Mutating an antibody Fv against a CBS domain-containing protein from Eubacteriales

Target sequence: MRVMDIMSTDVSWVDPAAKVTDIAKMMRDKNIGAVPVVQVGKVLGIITDRDIVLRVIASNKDVNQVTAEQCMTADPICIDGTQDIDTVAETMAEYQVKRLPVLNKGQIIGVIALGDLAIEDIHINEAGEALNGISRGISH

Starting Fv: VH: EVQLLESGGGLVQPGGSLRLSCAASGFTFSLSIMTWVRQAPGKGLEWVSSISSGGSSTYYADSVKGRFTISRDNSKNTLYLQMNSLRAEDTAVYYCAKYSLWSVGGATIDLWGRGTLVTVSS VL: DIQMTQSPSSLSASVGDRVTITCRASQSVNIFLNWYQQKPGKAPKLLIYAASKLQSGVPSRFSGSGSGTDFTLTISSLQPEDFATYYCQQGSSYPLTFGQGTKLEIK

The predicted pose of the binder on its target:
Amino acid sequence: MRVMDIMSTDVSWVDPAAKVTDIAKMMRDKNIGAVPVVQVGKVLGIITDRDIVLRVIASNKDVNQVTAEQCMTADPICIDGTQDIDTVAETMAEYQVKRLPVLNKGQIIGVIALGDLAIEDIHINEAGEALNGISRGISH
Amino acid sequence: EVQLLESGGGLVQPGGSLRLSCAASGFTFSLSIMTWVRQAPGKGLEWVSSISSGGSSTYYADSVKGRFTISRDNSKNTLYLQMNSLRAEDTAVYYCAKYSLWSVGGATIDLWGRGTLVTVSS
Amino acid sequence: DIQMTQSPSSLSASVGDRVTITCRASQSVNIFLNWYQQKPGKAPKLLIYAASKLQSGVPSRFSGSGSGTDFTLTISSLQPEDFATYYCQQGSSYPLTFGQGTKLEIK
């Protein structure tokens, strides 16, 4: 079973020039904590609600001046859509993330979340192992 | 109501200038990549220009580079196209359009305005 | 630049027919191929995005397939309201490019 077979394809994203105040409103309105930063299909980074708190609010930056590319984690860990989904749980645990951008030929085609693995009966153990890795660390 | 409303089209002589406006409502304009697409009478669709959500990145078709300038004012939810040095081949309906924020990473236009006609004629 | 070539440029069909329109890209566009419908005097309307995903509110008789360079739009049972011109568009890279259009006329 490939990552692209179970990934989410209706994914909210922002371009690198988006302001963090607008991104925060998007996060609130859609009840999401992480948003890919994308330029014409290319993933440049991921911005999280934690990034906004730590890198903007706690760092005393002007919230009205900070953009996605200034706040994001650049060069995020991604997974190729043709990879086996068993690889996803290991990657999530290794990098302590609950979501991974899914690529095909370097362009984003979706996002896979830890919950996507837990829904598949044959991957309950892999989701459990990823959750254990994430629970030991602070994740995005 | 989600909509895009273009204005500013009209008749102009070759070498003239015209400024198109597009009023946006019903979606988060400041997060949206905005686009102009044109259609000459009886012809197909041609992409003209796109602009990033914050305005810092702009892209142009080769046929309009150096003559057209895309811009936006996020405080007014308005997209602009300044068209200078107009030519007969610029005669078209100009559509304001936006990229989808809800699709995977390619450039998908999910909302189109009604269009505004620009006629360049002696 | 990526050229998009549609086939056929026009066709006539009867209500109830299965209609197929093809689109070929001059180089790979991955899955980033969109289909639009445009009725006379109206703006285009998104039908299919990401090669095969149906836009909200579009009837299920419309479907898309393909990846890379070869793409197909299918109308499984043509209805009178499907009289329109159809465009494919690649969203993989700038400049964004459209096919030349396919005019569908209903007998």
């Amino acid at each position: 079973m490939r990552v692209m077979d179970i990934m989410s394809t209706d994914v909210s994203w922002v371009d690198p020039a988006a302001k963090v105040t607008d991104i925060a409103k998007m996060m609130r309105d859609k009840n999401i904590g992480a948003v890919p930063v994308v330029q014409v299909g290319k993933v440049l980074g991921i911005i999280t609600d934690r990034d906004i708190v730590l890198r903007v609010i706690a760092s005393n930056k002007d919230v009205n001046q900070v953009t996605a590319e200034q706040c994001m984690t650049a060069d995020p860990i991604c997974i190729d859509g043709t990879q086996d989904i068993d690889t996803v749980a290991e990657t999530m645990a290794e990098y302590q993330v609950k979501r991974l951008p899914v690529l095909n030929k370097g362009q984003i085609i979706g996002v896979i979340a830890l919950g996507d693995l837990a829904i598949e009966d044959i991957h309950i153990n892999e989701a459990g192992e990823a959750l254990n890795g994430i629970s030991r660390g602070i994740s995005h | 109501e989600v909509q895009l409303l273009e204005s500013g089209g009209g008749l102009v002589q070759p070498g003239g200038s015209l400024r198109l406006s597009c009023a946006a409502s019903g979606f988060t304009f400041s997060l949206s990549i905005m686009t102009w697409v044109r259609q000459a009478p009886g012809k197909g669709l041609e992409w003209v220009s796109s602009i990033s959500s914050g305005g810092s990145s702009t892209y142009y078709a080769d046929s309009v580079k150096g003559r057209f300038t895309i811009s936006r004012d996020n405080s007014k939810n308005t997209l602009y196209l300044q068209m200078n040095s107009l030519r007969a081949e610029d005669t078209a309906v100009y559509y304001c359009a936006k990229y989808s924020l809800w699709s995977v990473g390619g450039a998908t236009i999910d909302l189109w305005g009604r269009g505004t006609l620009v006629t360049v004629s002696s | 630049d990526i050229q998009m070539t549609q086939s056929p440029s026009s066709l006539s069909a009867s209500v109830g027919d299965r209609v197929t329109i093809t689109c070929r890209a001059s180089q790979s566009v991955n899955i980033f191929l969109n289909w639009y419908q445009q009725k006379p005097g109206k703006a285009p309307k998104l039908l299919i995005y990401a090669a095969s995903k149906l836009q909200s509110g579009v009837p299920s008789r419309f479907s898309g397939s393909g990846s890379g360079t070869d793409f197909t739009l299918t109308i499984s049972s043509l209805q009178p309201e499907d009289f329109a011109t159809y465009y494919c568009q690649q969203g993989s890279s700038y400049p964004l490019t459209f096919g030349q259009g396919t005019k569908l006329e209903i007998k």

The site spanned target residues T9 to A18, a helix bearing D22, M26 and K30, and the segments Q39 to K42 and N104 to G110. Binder residues are marked HC (heavy chain) or LC (light chain), and unmarked residues belong to the target. Numbering is sequential along each chain. All structures and binding effects were computed, and none was measured.

Each mutant was built on and compared with the template, the best design up to that point, beginning with the starting Fv.

HC S30L, in CDR-H1, ranked far worse than the template. The serine had hydrogen-bonded to D22 on the target helix. Leucine cannot do so and would put hydrocarbon beside a carboxylate, a plausible penalty, although the mutant gave no reliable pose in which to check it.

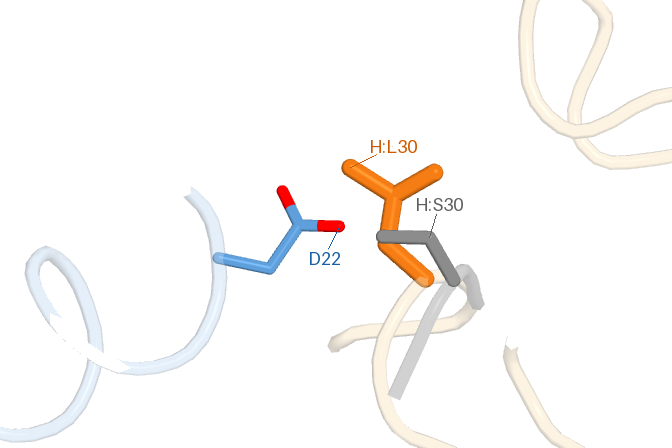
HC S30L beside target D22, with the old side chain in gray, the new one in orange and the target in blue. Throughout, dashed lines are the polar contacts of just the one model drawn; the description keeps to bonds found in a majority of the models.

With LC N30L, in CDR-L1, predicted affinity fell. The asparagine had formed hydrogen bonds to both the backbone and the side chain of N104. The similarly sized leucine lay against N104 and Q107, but nonpolar contact apparently did not make up for those bonds.

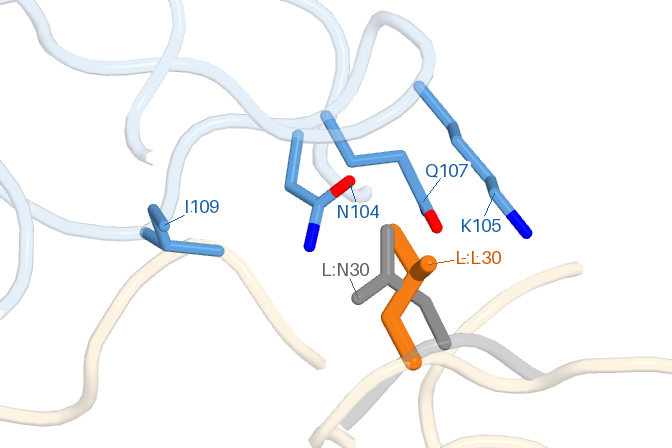
LC N30L with target N104, K105, Q107 and I109.

The double mutant HC S53T/LC G91Y was predicted to bind much more weakly. HC S53, in CDR-H2, had hydrogen-bonded to D15 through both its backbone and its hydroxyl, and also to the A18 backbone. LC G91, in CDR-L3, had only grazed V40. Added bulk at either position may have disturbed the fit, but the modelled complex was too uncertain to say.

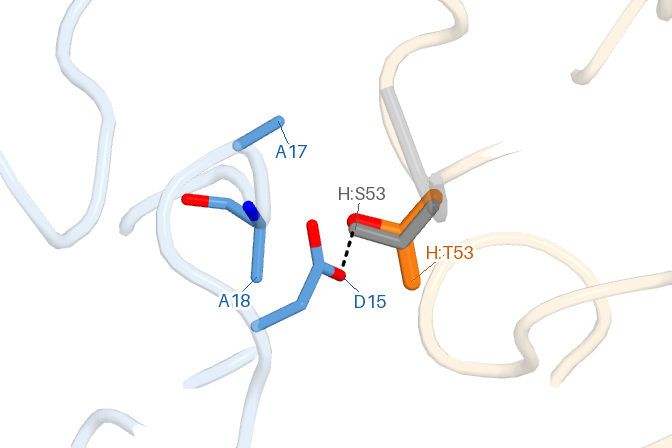
HC S53T with target D15, A17 and A18.

HC S53R/S56Y gave a large predicted loss. Arginine replaced the small serine bonded to D15 and A18, and tyrosine replaced a serine that just reached A17. No dependable pose emerged. Although arginine complements the charge of D15, it may be too long for this close approach; the tyrosine could also have been responsible.

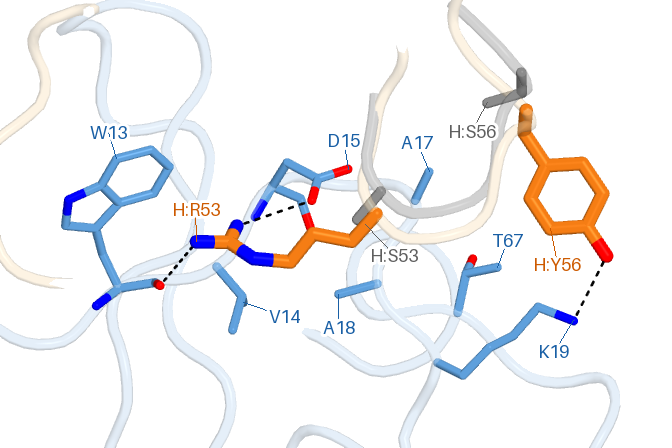
HC S53R/S56Y with nearby target residues, including W13, D15, A17 and A18.

LC G91S left predicted affinity essentially unchanged. The glycine's faint contact with V40 disappeared, and the serine found no lasting partner. Elsewhere, HC W102 gained a backbone hydrogen bond with V11, without evident net benefit. The mutation was not kept.

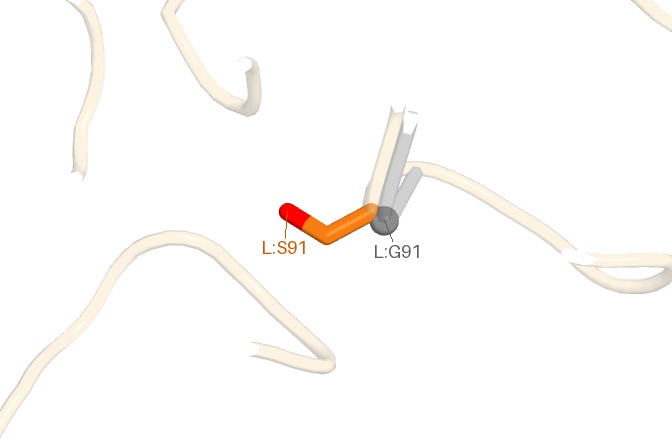
LC G91S, with no target residue near enough to be drawn.

The framework mutation LC Y49W ranked about level with the template. Tyrosine had hydrogen-bonded to D10, whereas tryptophan rested against T9. The new packing seemed to offset the lost bond, and the starting Fv remained the template.

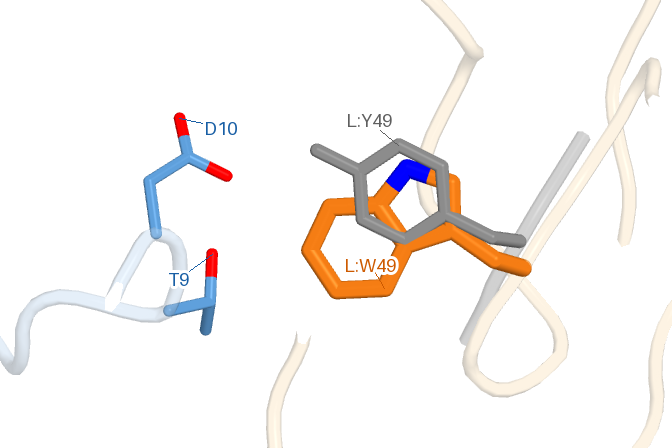
LC Y49W with target T9 and D10.

HC L31R/LC N30G underperformed in silico by a wide margin. HC L31 had rested on D22 and M26, and LC N30 had bonded to N104. Arginine may have been a poor neighbor for nonpolar M26, and glycine removed the bonding amide. With two mutations and no trustworthy pose, the cause remained open.

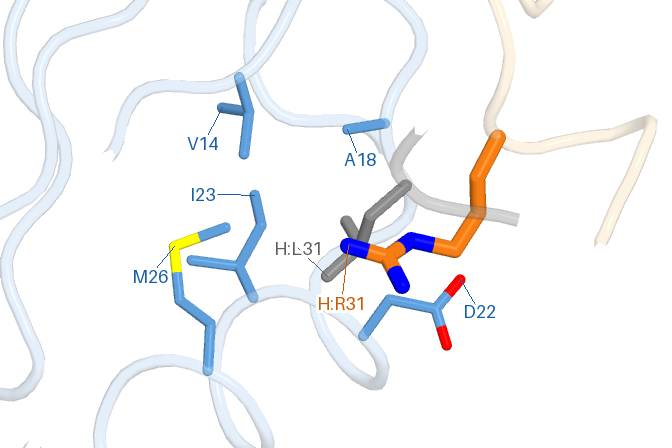
HC L31R with target V14, A18, D22, I23 and M26.

HC W102V, in CDR-H3, was predicted to bind more tightly. The tryptophan had leaned on K30; with valine, the loop instead made a backbone-to-backbone hydrogen bond with V11, and HC V104 shifted from I109 to I108. A small, beta-branched residue favors an extended backbone and may have helped the loop lie along the target. The V11 bond was probably not the whole explanation, since it had also appeared with LC G91S. This mutant became the template.

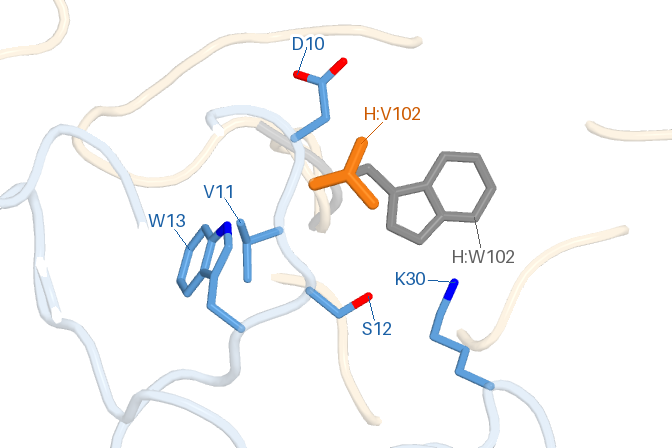
HC W102V with target D10, V11, S12, W13 and K30.

With HC S103G/LC F32S, predicted affinity rose. HC S103 had only brushed T9 and W13. The glycine took over the V11 backbone bond, while HC V102 settled against D10 and HC V104 regained I109. In CDR-L1, serine traded phenylalanine's packing against Q107 and I109 for a hydrogen bond to Q107, although LC S92 lost its backbone bond there. Glycine's flexibility, the new polar contact or both may have helped, and both mutations were carried forward.

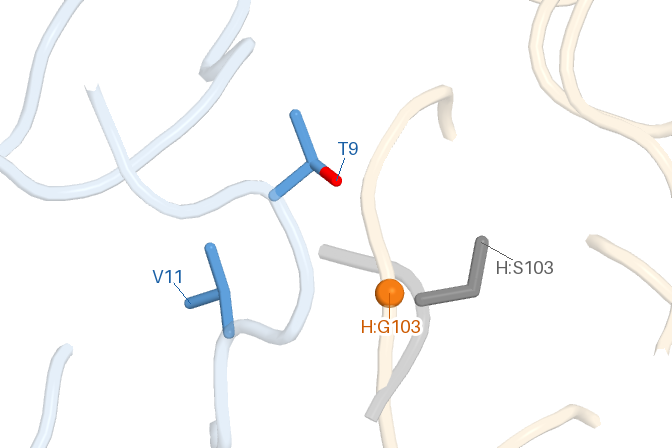
HC S103G with target T9 and V11.

HC Y59F/G103F ranked worse. Without its hydroxyl, HC position 59 lost the hydrogen bond to Q39. HC F103 lay against T9 and bonded through its backbone to W13, the V11 bond returned to HC V102, and LC S32 lost its bond to Q107. The bulky ring may have shifted CDR-H3 unfavorably, but neither mutation was tested alone.

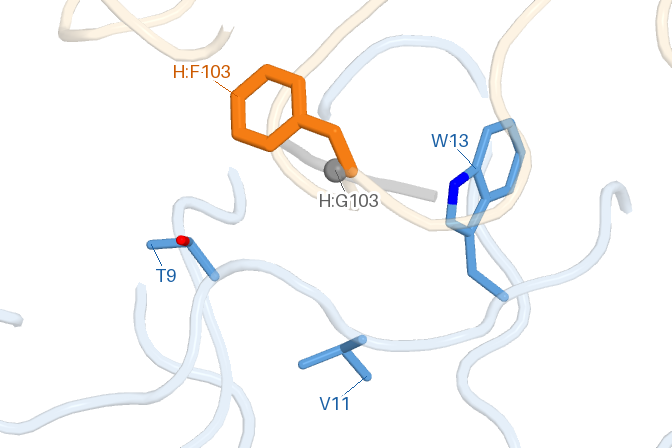
HC G103F with target T9, V11 and W13.

HC Y59W/L101N outperformed the template in silico and replaced it. Tryptophan also gave up the Q39 bond, suggesting that this bond was dispensable. HC L101 had skimmed V11, S12 and W13, whereas asparagine packed against W13 and hydrogen-bonded to its backbone through both main chain and side chain. These bonds offered a plausible explanation, though the two mutations were not separated.

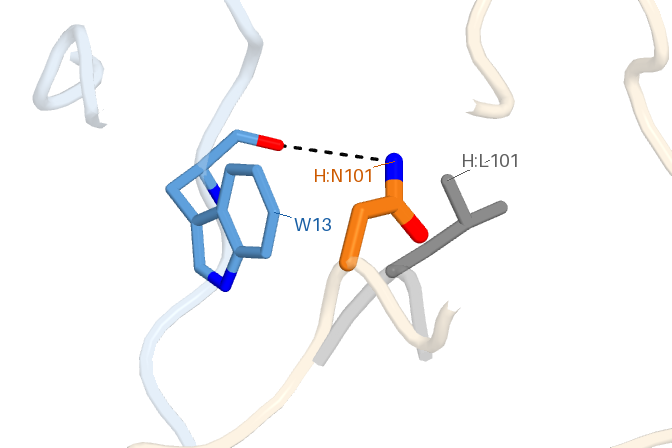
HC L101N with target W13.

HC L31I/LC I31Y brought a predicted loss. Isoleucine added V14 and I23 to leucine's contacts with D22 and M26, and tyrosine reached M4 and I109 from a position that had made little contact. However, HC N101 no longer packed against W13, and LC N30 and LC S32 lost contacts with Q107, which LC S92 bonded instead. The added packing may have come at the expense of more useful contacts.

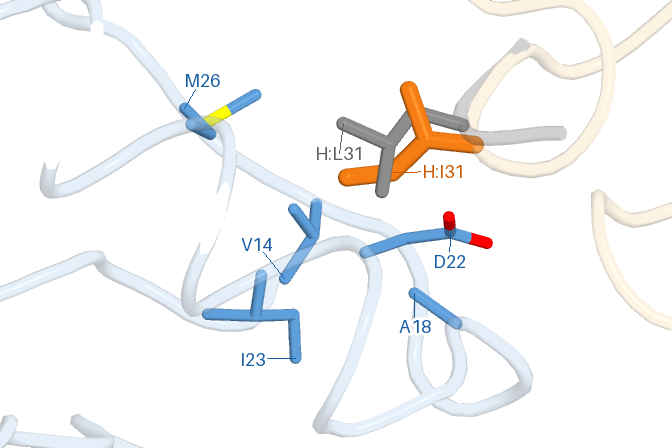
HC L31I with target V14, A18, D22, I23 and M26.

HC L31I/LC S32F was predicted to bind more weakly. Isoleucine again reached V14 and I23, but this time left M26. The restored phenylalanine lay against G41 and Q107 in place of serine's Q107 bond, and new hydrogen bonds elsewhere, to G41, D10 and Q107, did not compensate. Both HC L31I mutants had lost the LC S32 bond, so either that loss or the isoleucine could have been responsible.

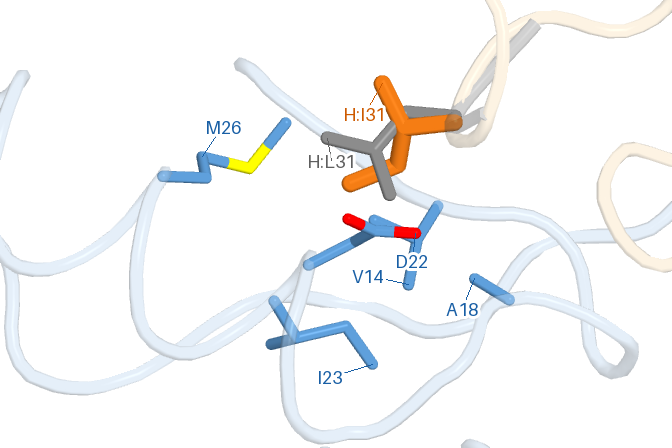
HC L31I, as paired with LC S32F, beside target V14, D22, I23 and M26.

LC V29T/G91L underperformed in silico. Threonine just reached Q107, where valine had had no steady partner, and leucine, like glycine, only grazed V40. HC N101 lost its packing against W13, but the contacts at the mutated positions did not explain the result.

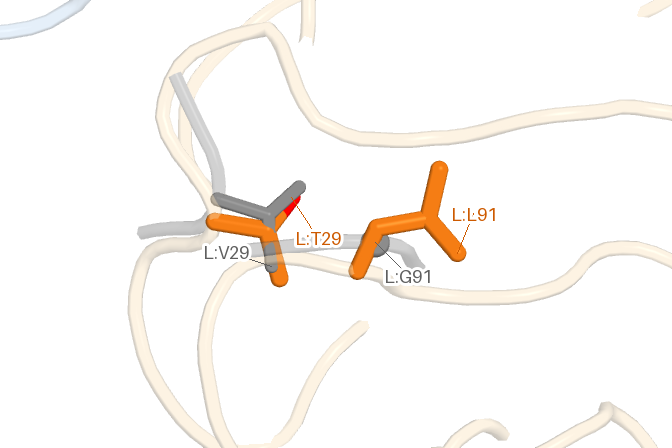
LC V29T/G91L, with no target residue near enough to be drawn.

The best design carried HC Y59W/L101N/W102V/S103G and LC F32S. It ranked far better than the starting Fv, with a confidently predicted interface.

Final Fv: VH: EVQLLESGGGLVQPGGSLRLSCAASGFTFSLSIMTWVRQAPGKGLEWVSSISSGGSSTWYADSVKGRFTISRDNSKNTLYLQMNSLRAEDTAVYYCAKYSNVGVGGATIDLWGRGTLVTVSS VL: DIQMTQSPSSLSASVGDRVTITCRASQSVNISLNWYQQKPGKAPKLLIYAASKLQSGVPSRFSGSGSGTDFTLTISSLQPEDFATYYCQQGSSYPLTFGQGTKLEIK

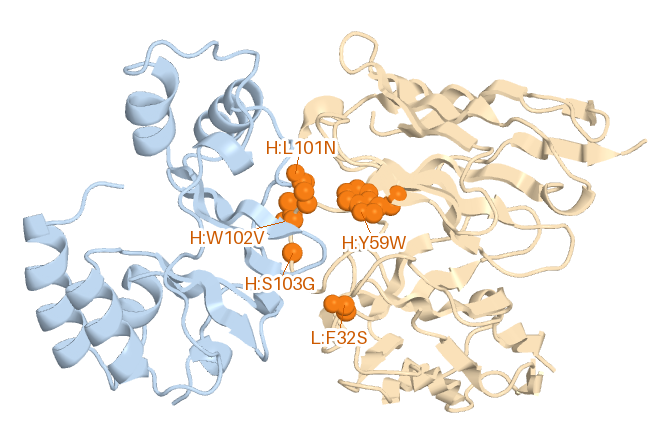
The final complex, with the target in pale blue, the binder in pale orange and side chains that differ from the start as orange spheres.

Overall, the predictions favored a CDR-H3 that paired with the target backbone: asparagine at HC 101 for W13, valine and glycine at HC 102 and 103 beside D10 and V11, and nonpolar HC V104 against T9, V11, I108 and I109. Around this loop they favored small hydrogen-bonding side chains, with HC S30 at D22, HC S53 at D15 and A18, LC N30 at N104 and LC S32 at Q107. Further packing came from HC L31 on M26, HC I33 on W13 and LC Y94 on V40, while LC 49 and HC 59 tolerated tryptophan. The predictions disfavored leucine at position 30 of either chain. On the weaker evidence of double mutants, they also argued against replacing HC L31 or adding bulk at HC 53, HC 103, LC 32 and, beyond serine, LC 91.